Interviewer: The target is a lipocalin-like domain-containing protein from Bacteroidota, and the binder is an 80-residue minibinder.

Target sequence: MKNIKFFSAVFIAAIMLTSFQSCEKYPENPIISLVSRAERVSNTWKVDNYKLNGNDYTSLVSGYTETFTKEGAYSYDWGILSGTGTWAFENKDEEVRITGIDNQTTRTLYIVKLQEKEFWYYYLDGTDKHEFHMIEN

Starting binder: GLSYDEILAKEFNEIKEEVVKEFRKLMKELKESGEEPSREELRKMLEKVYDEVVEKLPKNDDLGEFLAVFKKYVVRKFLN

Predicted structure:
Amino acid sequence: MKNIKFFSAVFIAAIMLTSFQSCEKYPENPIISLVSRAERVSNTWKVDNYKLNGNDYTSLVSGYTETFTKEGAYSYDWGILSGTGTWAFENKDEEVRITGIDNQTTRTLYIVKLQEKEFWYYYLDGTDKHEFHMIEN
Amino acid sequence: GLSYDEILAKEFNEIKEEVVKEFRKLMKELKESGEEPSREELRKMLEKVYDEVVEKLPKNDDLGEFLAVFKKYVVRKFLN
């Protein structure tokens, strides 16, 4: 038992250390995550903050949630409104493309932050910039 | 009591419910009539329905900007 627990801990640490080869600029603040970006985004998210063109309109999107699955399914739930679609990473995992169920609507989310419990992104609609700070539901 | 932001959220959830109810009524009427408007025509019809709902609300000059932003968001979400 003791050796199995030690082996598991060392194995996890070794994996994290090899991942840090490209992130050596953060030695004092280990950015260690066993959860891939796909696993991080695959969650149900609720709105912590929403801005349109820099102005706070969070109160307008109360109760809005979004769900991304590992299988590429997307859905949103906003009380009596809901919708479904698909999602995929694009541009070296810096963007999420959401495609509606009828394939006629698409939206690109530009990722600002993607952590286990926080997902910040924005999208553009003409000259409008929509910014969402999502937290785990 | 509720904070100002919580009061706004409650008010806009109520507006959302009324607007979506009227949107669904429009969709039912279109289905029964056999009309098949384009997506752009449907968006304009939904915006008109939204404006009609909002016109019946008690006037509050402080909410005008919020109502304009909400219109964009709720119509977009209804259309997916």

The structures and binding effects discussed here all come from computation; none has been measured in a laboratory.

Interviewer: The first variant is K16Y, on the binder's first helix. What does the lysine do there?

Designer: Lys16 hydrogen-bonds through its side chain to the backbone of the target's Trp78 and rests against that residue. K16Y is predicted to be strongly damaging, so the starting design remains the running best. The binder settles in a different pose, with Tyr16 against Ile80 and Leu81 of the target. A likely reason is that tyrosine, bulkier and uncharged, doesn't replace lysine's bond to Trp78.

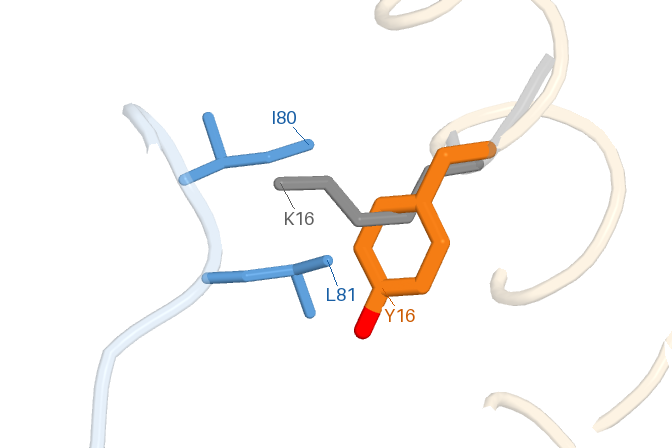
K16Y: the old side chain is gray, the new one orange, and the target's Ile80 and Leu81 blue. Each close-up shows one of several predicted models, with close polar atoms joined by dashes; the text counts only contacts that most of the models share.

Interviewer: Next is K77I, near the end of the third helix. What is lost if that lysine goes?

Designer: Lys77's side chain hydrogen-bonds to the target's Tyr64 and lies against Tyr64, Tyr76 and Trp78. Its backbone also bonds to Tyr76, and its charge sits close to Arg107, which is positive too. Predicted binding is essentially unchanged, and the mutation isn't carried forward. Ile77 touches Tyr64, Tyr76 and Leu81. Perhaps its greasy contacts, and relief from the like charge, offset the lost hydrogen bond.

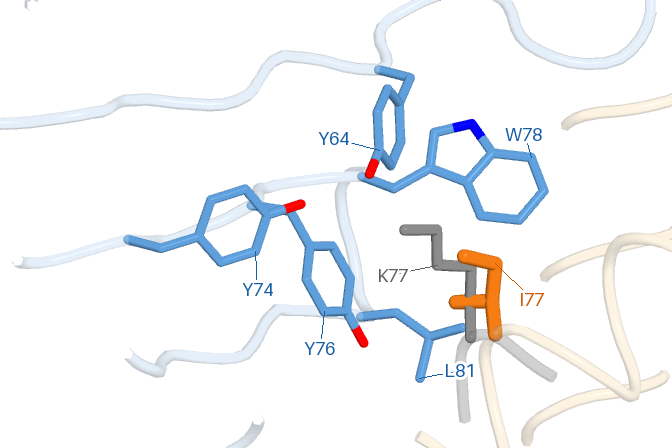
K77I, shown with target residues Tyr64, Tyr74, Tyr76, Trp78 and Leu81.

Interviewer: F70V trims an aromatic side chain on the same helix. What does Phe70 touch?

Designer: It sits against Leu60 and Trp78 of the target. The variant ranks worse in the predictions, and the starting design stays in place. Val70 keeps Trp78 but loses Leu60, and the pose shifts. Lys16 loses its contact with Trp78, and Arg24 its bond to the backbone of Ile80. Valine's smaller surface probably fills this greasy spot less well.

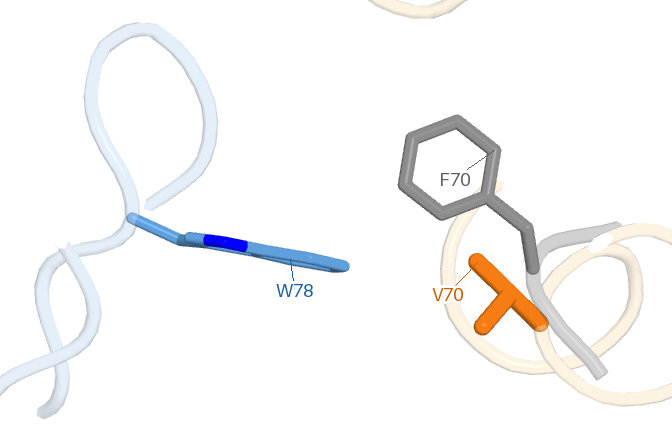
F70V, shown with the target's Trp78.

Interviewer: A9T puts a slightly larger, polar residue on the first helix. What is Ala9 near?

Designer: Ala9 touches Ser59 of the target. The mutation is predicted to be tolerated, with no real gain, so alanine stays in the running best. Thr9 meets Ser62 instead of Ser59. Threonine is still small and uncharged, which may be why the swap costs so little.

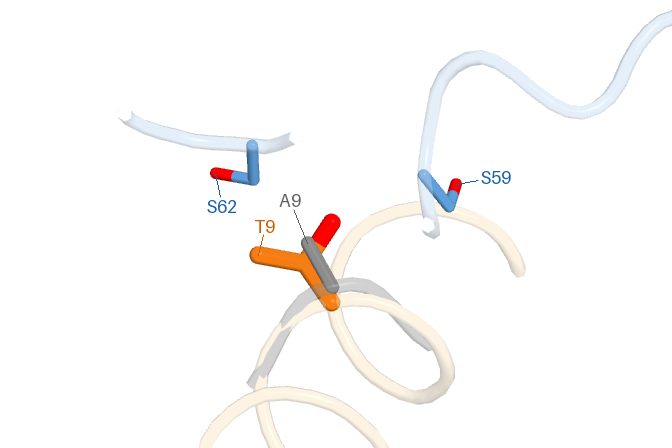
A9T, shown with target residues Ser59 and Ser62.

Interviewer: E17Y replaces an acidic residue with an aromatic one, again on helix one. What is the glutamate's role?

Designer: Glu17 lies against the target's Ile80 and makes no polar contact with it. The mutation is predicted to be advantageous, and E17Y becomes part of the running best. Tyr17 still covers Ile80, now joined there by Lys16, while Asn80 of the binder reaches Thr105. An aromatic ring likely suits a greasy isoleucine better than a charged side chain does.

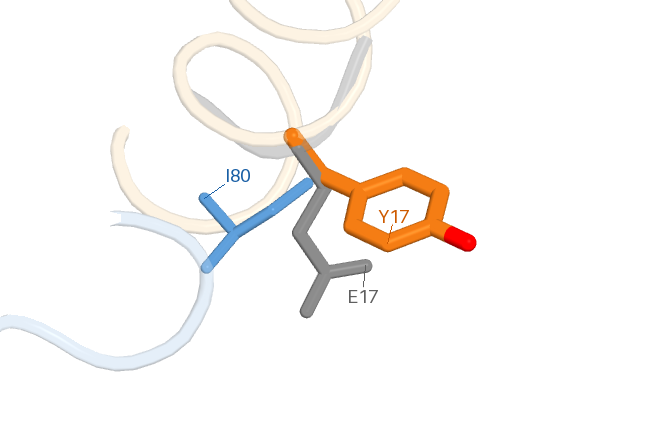
E17Y, shown with the target's Ile80.

Interviewer: With Tyr17 in place, E65D shortens an acidic side chain on the third helix. What does Glu65 hold?

Designer: It hydrogen-bonds to Tyr57 of the target and rests against it. The change is predicted to be harmless, but it brings no improvement and is dropped. Asp65 makes the same two contacts, so keeping the acid seems to matter more here than its length.

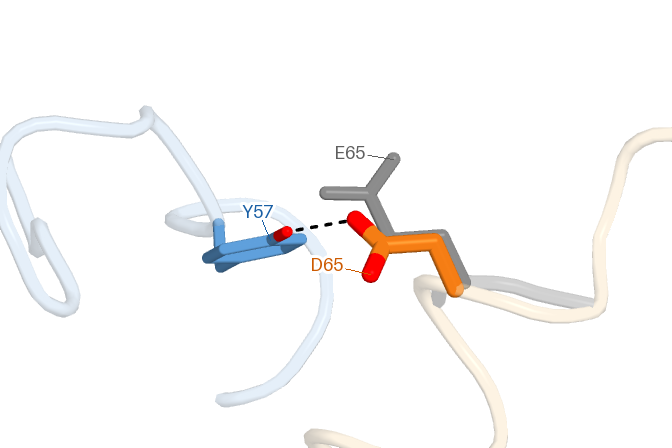
E65D, shown with the target's Tyr57.

Interviewer: F66Y adds a hydroxyl group to the neighboring residue. Where does Phe66 sit?

Designer: Against Tyr57 and Leu60 of the target. Predicted binding is unchanged, and phenylalanine is kept. Tyr66 touches the same pair. The aromatic ring is common to both residues, and presumably does most of the work.

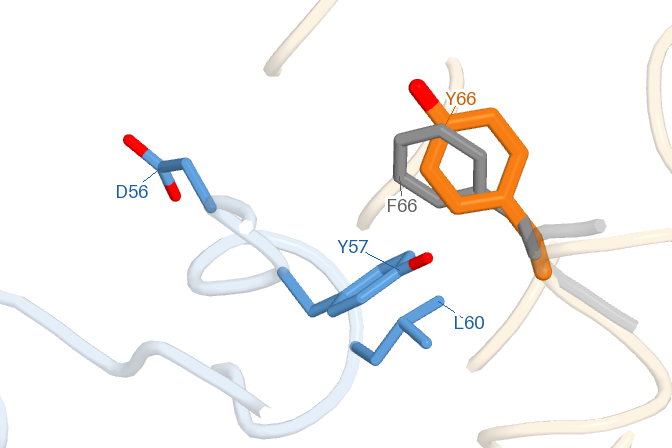
F66Y, shown with target residues Asp56, Tyr57 and Leu60.

Interviewer: Back to position 77, with K77R. This time the positive charge stays. What are the lysine's contacts now?

Designer: As before: a side-chain bond to Tyr64, contact with Tyr64, Tyr76 and Trp78, and a backbone bond to Tyr76. The variant ranks level with the running best in the predictions, so lysine remains. Arg77 keeps those contacts and adds a hydrogen bond to Tyr74 and a salt bridge with Glu66. Why the extra contacts bring no predicted gain isn't clear; the nearby positive charge of Arg107 may offset them.

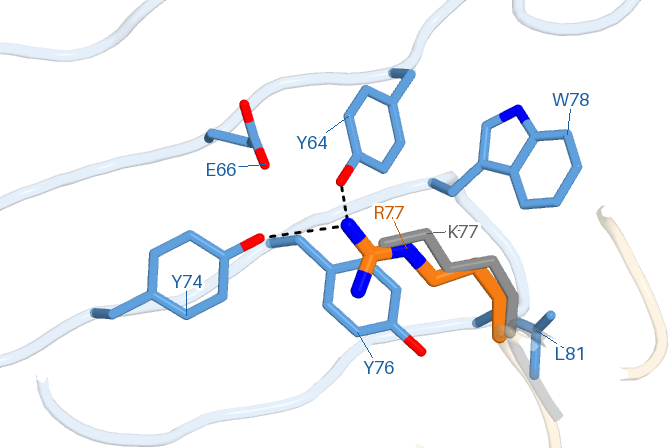
K77R, shown with target residues Tyr64, Glu66, Tyr74, Tyr76, Trp78 and Leu81.

Interviewer: N80Q lengthens the binder's very last residue. What does Asn80 reach?

Designer: It touches Thr105 of the target. The mutation is predicted to be harmless, and asparagine stays. Gln80 bonds to Asn103 through its backbone, while Arg39 elsewhere on the binder loses a hydrogen bond to Thr105. One polar contact gained and another lost could explain the even result.

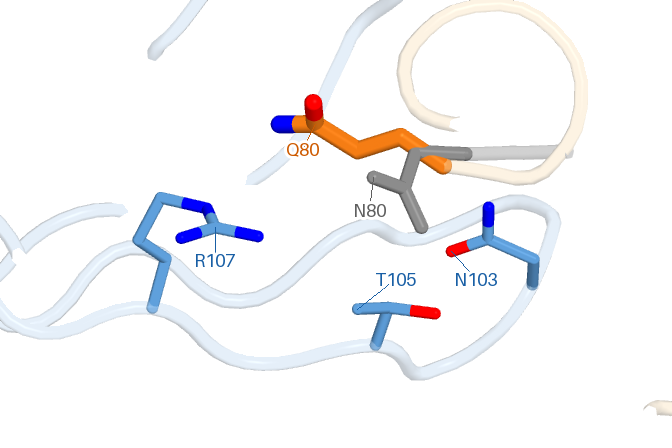
N80Q, shown with target residues Asn103, Thr105 and Arg107.

Interviewer: R24K swaps one positive residue for another on helix one. What does the arginine do?

Designer: Its side chain hydrogen-bonds to the backbone of the target's Ile80. Predicted binding holds steady, and the running best keeps arginine. Lys24 makes the same bond, so either positively charged side chain appears to serve.

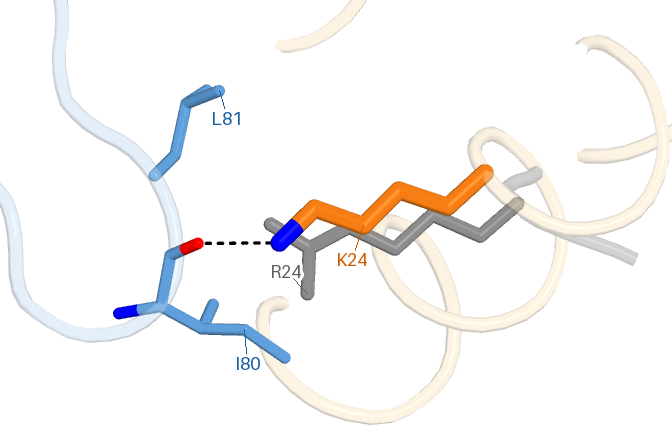
R24K, shown with target residues Ile80 and Leu81.

Interviewer: L79Q turns a greasy residue polar, right beside the end of the chain. Does Leu79 touch the target?

Designer: Not steadily. The mutation is predicted to strengthen binding, and it joins E17Y in the running best. Gln79 has no steady contact either, but the pose shifts: Phe12 now meets Trp78, Leu63 meets Leu60, and Glu65 meets Leu52. In exchange, Leu8 loses Ser59, Val69 loses Tyr57, and Arg39 loses its bond to Thr105. These contacts don't settle why the change helps.

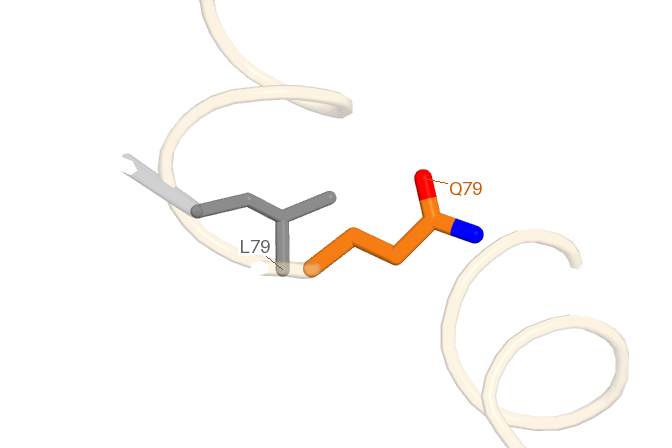
L79Q, with no target residue close enough to be drawn.

Interviewer: K77F returns to position 77 in the shifted pose. Are the lysine's contacts still the same?

Designer: No. Lys77 now forms a salt bridge with Asp102, hydrogen-bonds to Tyr76 and to the backbone of Ser82, and touches Leu81. K77F is predicted to be severely harmful, so the lysine stays. Phe77 retains only the Leu81 contact, and Lys72 loses its salt bridge with Asp125. The likely cost is the lost charge, which faces an acid in this pose. K77I was tested before the shift, when Lys77 had no such partner.

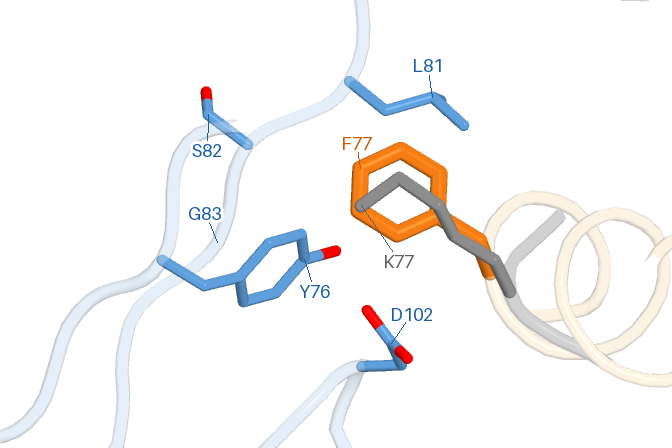
K77F, shown with target residues Tyr76, Leu81, Ser82, Gly83 and Asp102.

Interviewer: L8S makes a first-helix residue small and polar. How much does Leu8 contribute?

Designer: Directly, very little: it only grazes Leu60 of the target. Yet the variant ranks far worse in the predictions and is rejected. Ser8 has no steady contact, and the pose shifts. Lys72 loses its salt bridge with Asp125, and Tyr73 its contact with Leu81. Serine offers less greasy surface, but that slight lost contact hardly accounts for so large a drop.

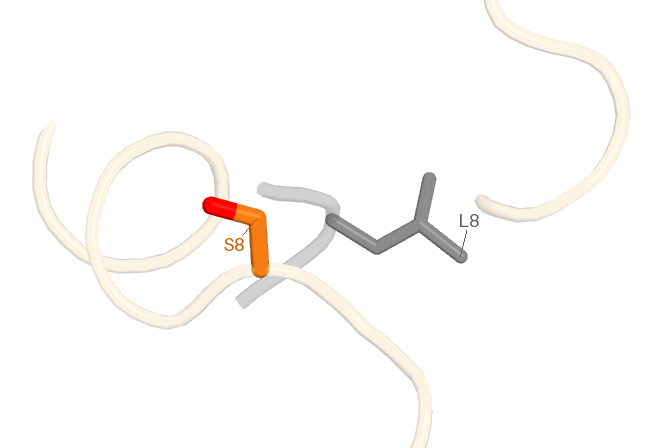
L8S, with no target residue close enough to be drawn.

Interviewer: N80A strips the last residue down to a methyl group. What is Asn80 doing by this stage?

Designer: It makes slight contact with Asp102, Asn103 and Thr105. The mutation is predicted to weaken binding, and asparagine is retained. Ala80 has no steady contact, and the pose shifts, undoing the contacts Phe12, Leu63 and Glu65 had gained with L79Q. Alanine lacks the polar group that both asparagine and glutamine carry, which may be why N80Q fares better than this.

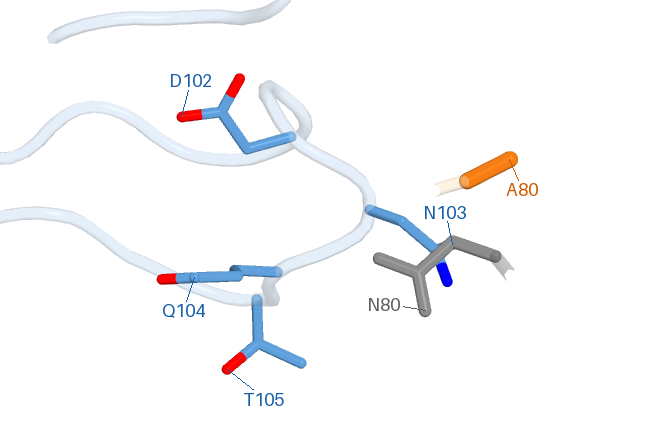
N80A, shown with target residues Asp102, Asn103, Gln104 and Thr105.

Interviewer: E65V removes the acid that E65D preserved. What is at stake now?

Designer: Glu65 hydrogen-bonds to Asn53, Asn55 and Tyr57, and rests against Leu52 and Tyr57. Even so, E65V is predicted to be tolerated, though it isn't adopted. Val65 only brushes Leu52 and Tyr57. The contacts don't explain how three hydrogen bonds can go at no predicted cost, but they suggest the acid isn't essential.

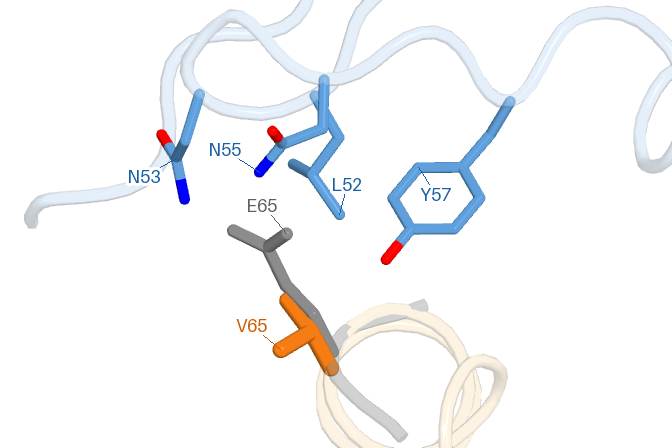
E65V, shown with target residues Leu52, Asn53, Asn55 and Tyr57.

Interviewer: V49I adds a little greasy bulk on the second helix. Is Val49 at the interface?

Designer: It has no steady contact with the target. Predicted binding is improved, and V49I joins the running best. Ile49 doesn't touch the target either, and no other contact changes, so the interface offers no explanation.

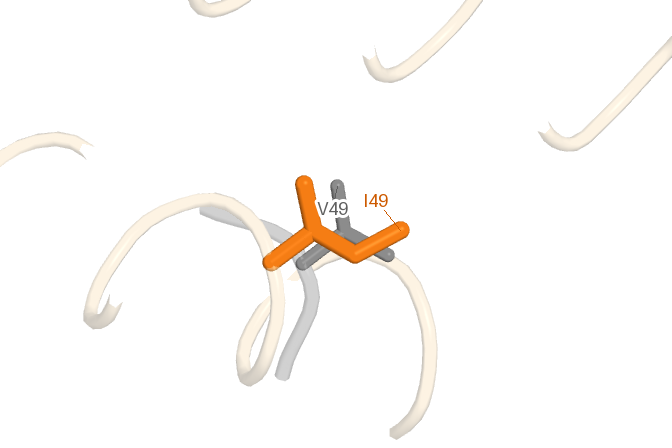
V49I, with no target residue close enough to be drawn.

Interviewer: D62L trades an acid for a greasy residue at the start of helix three. What does Asp62 touch?

Designer: Only the edge of Tyr57. D62L is predicted to be badly damaging, and aspartate stays. Locally, Leu62 looks good: it rests against Tyr57, and its backbone hydrogen-bonds there. Elsewhere, Lys16 and Tyr73 lose Trp78, and Lys72 loses its bond to the backbone of Asp125. The local gain probably doesn't repay those losses.

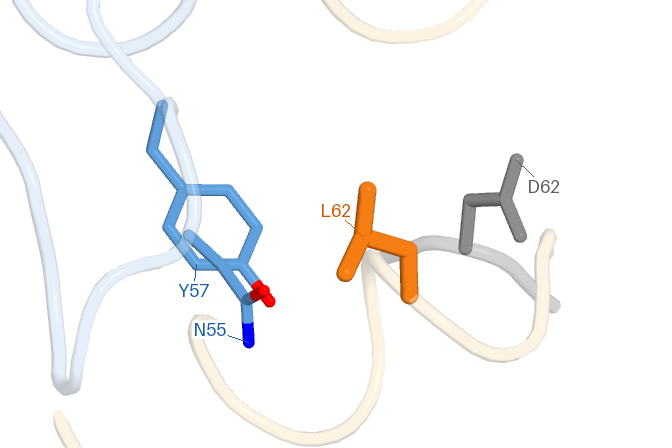
D62L, shown with target residues Asn55 and Tyr57.

Interviewer: A9E returns to position 9 with a longer, charged side chain. What does Ala9 contact in the running best?

Designer: Ser59, as at the start. A9E is predicted to weaken binding greatly, and alanine stays. Glu9 touches both Ser59 and Ser62, but the pose shifts: Phe12 loses Trp78, Lys16 loses Leu81, and Leu63 loses Leu60. Glutamate's size and charge likely fit poorly where small, neutral threonine is tolerated.

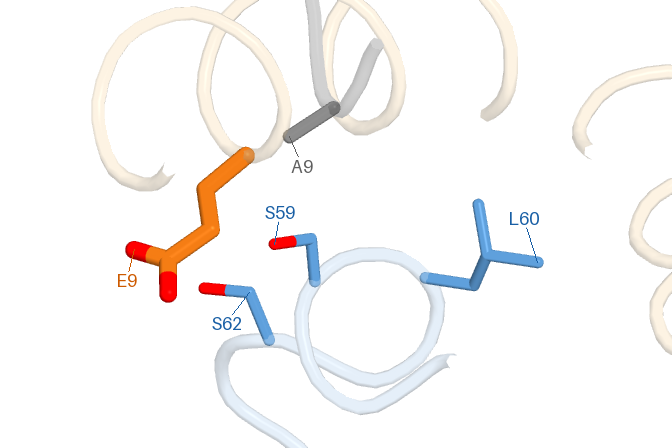
A9E, shown with target residues Ser59, Leu60 and Ser62.

Interviewer: So which design finishes on top?

Designer: The one combining E17Y, L79Q and V49I, which ranks far better than the starting design in the predictions.

Final binder: GLSYDEILAKEFNEIKYEVVKEFRKLMKELKESGEEPSREELRKMLEKIYDEVVEKLPKNDDLGEFLAVFKKYVVRKFQN

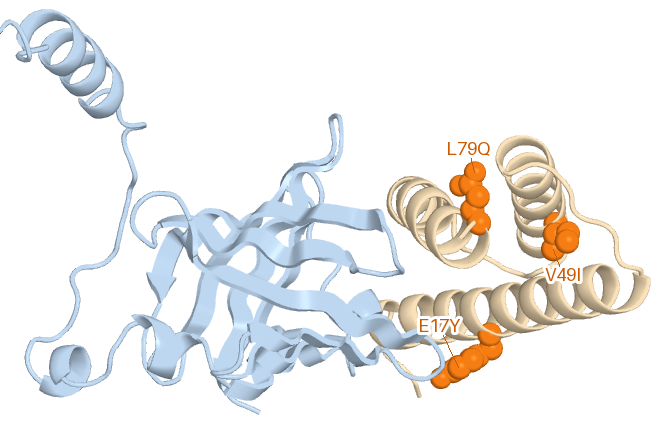
The whole final complex, with the target pale blue, the binder pale orange, and the side chains changed from the start as orange spheres.

Interviewer: What does this target want from a binder?

Designer: The predictions favor a greasy, largely aromatic core with positive charges around it. Phe70 outranks valine against Trp78 and its neighbors, and position 66 accepts phenylalanine or tyrosine. At position 17, tyrosine beats glutamate over Ile80.

Lysine at 16 and a positive residue at 24 reach the backbone of Trp78 and Ile80. Lys72 and Arg76 pair with the acids Asp125 and Asp128, though neither was varied. Lysine at 77 suits the final pose, where it meets Asp102; isoleucine and arginine were tolerated only in earlier backgrounds.

Position 9 should stay small and neutral, and position 80 polar. Keep Leu8 and Asp62 as well, since L8S and D62L are both predicted to be very harmful despite the slight contacts of the original residues. Position 65 is forgiving. The gains from L79Q and V49I lie outside direct contact and remain unexplained, so they are weak grounds for a general rule. Above all, a new local contact is no guarantee: D62L and A9E each gain one and still rank far worse.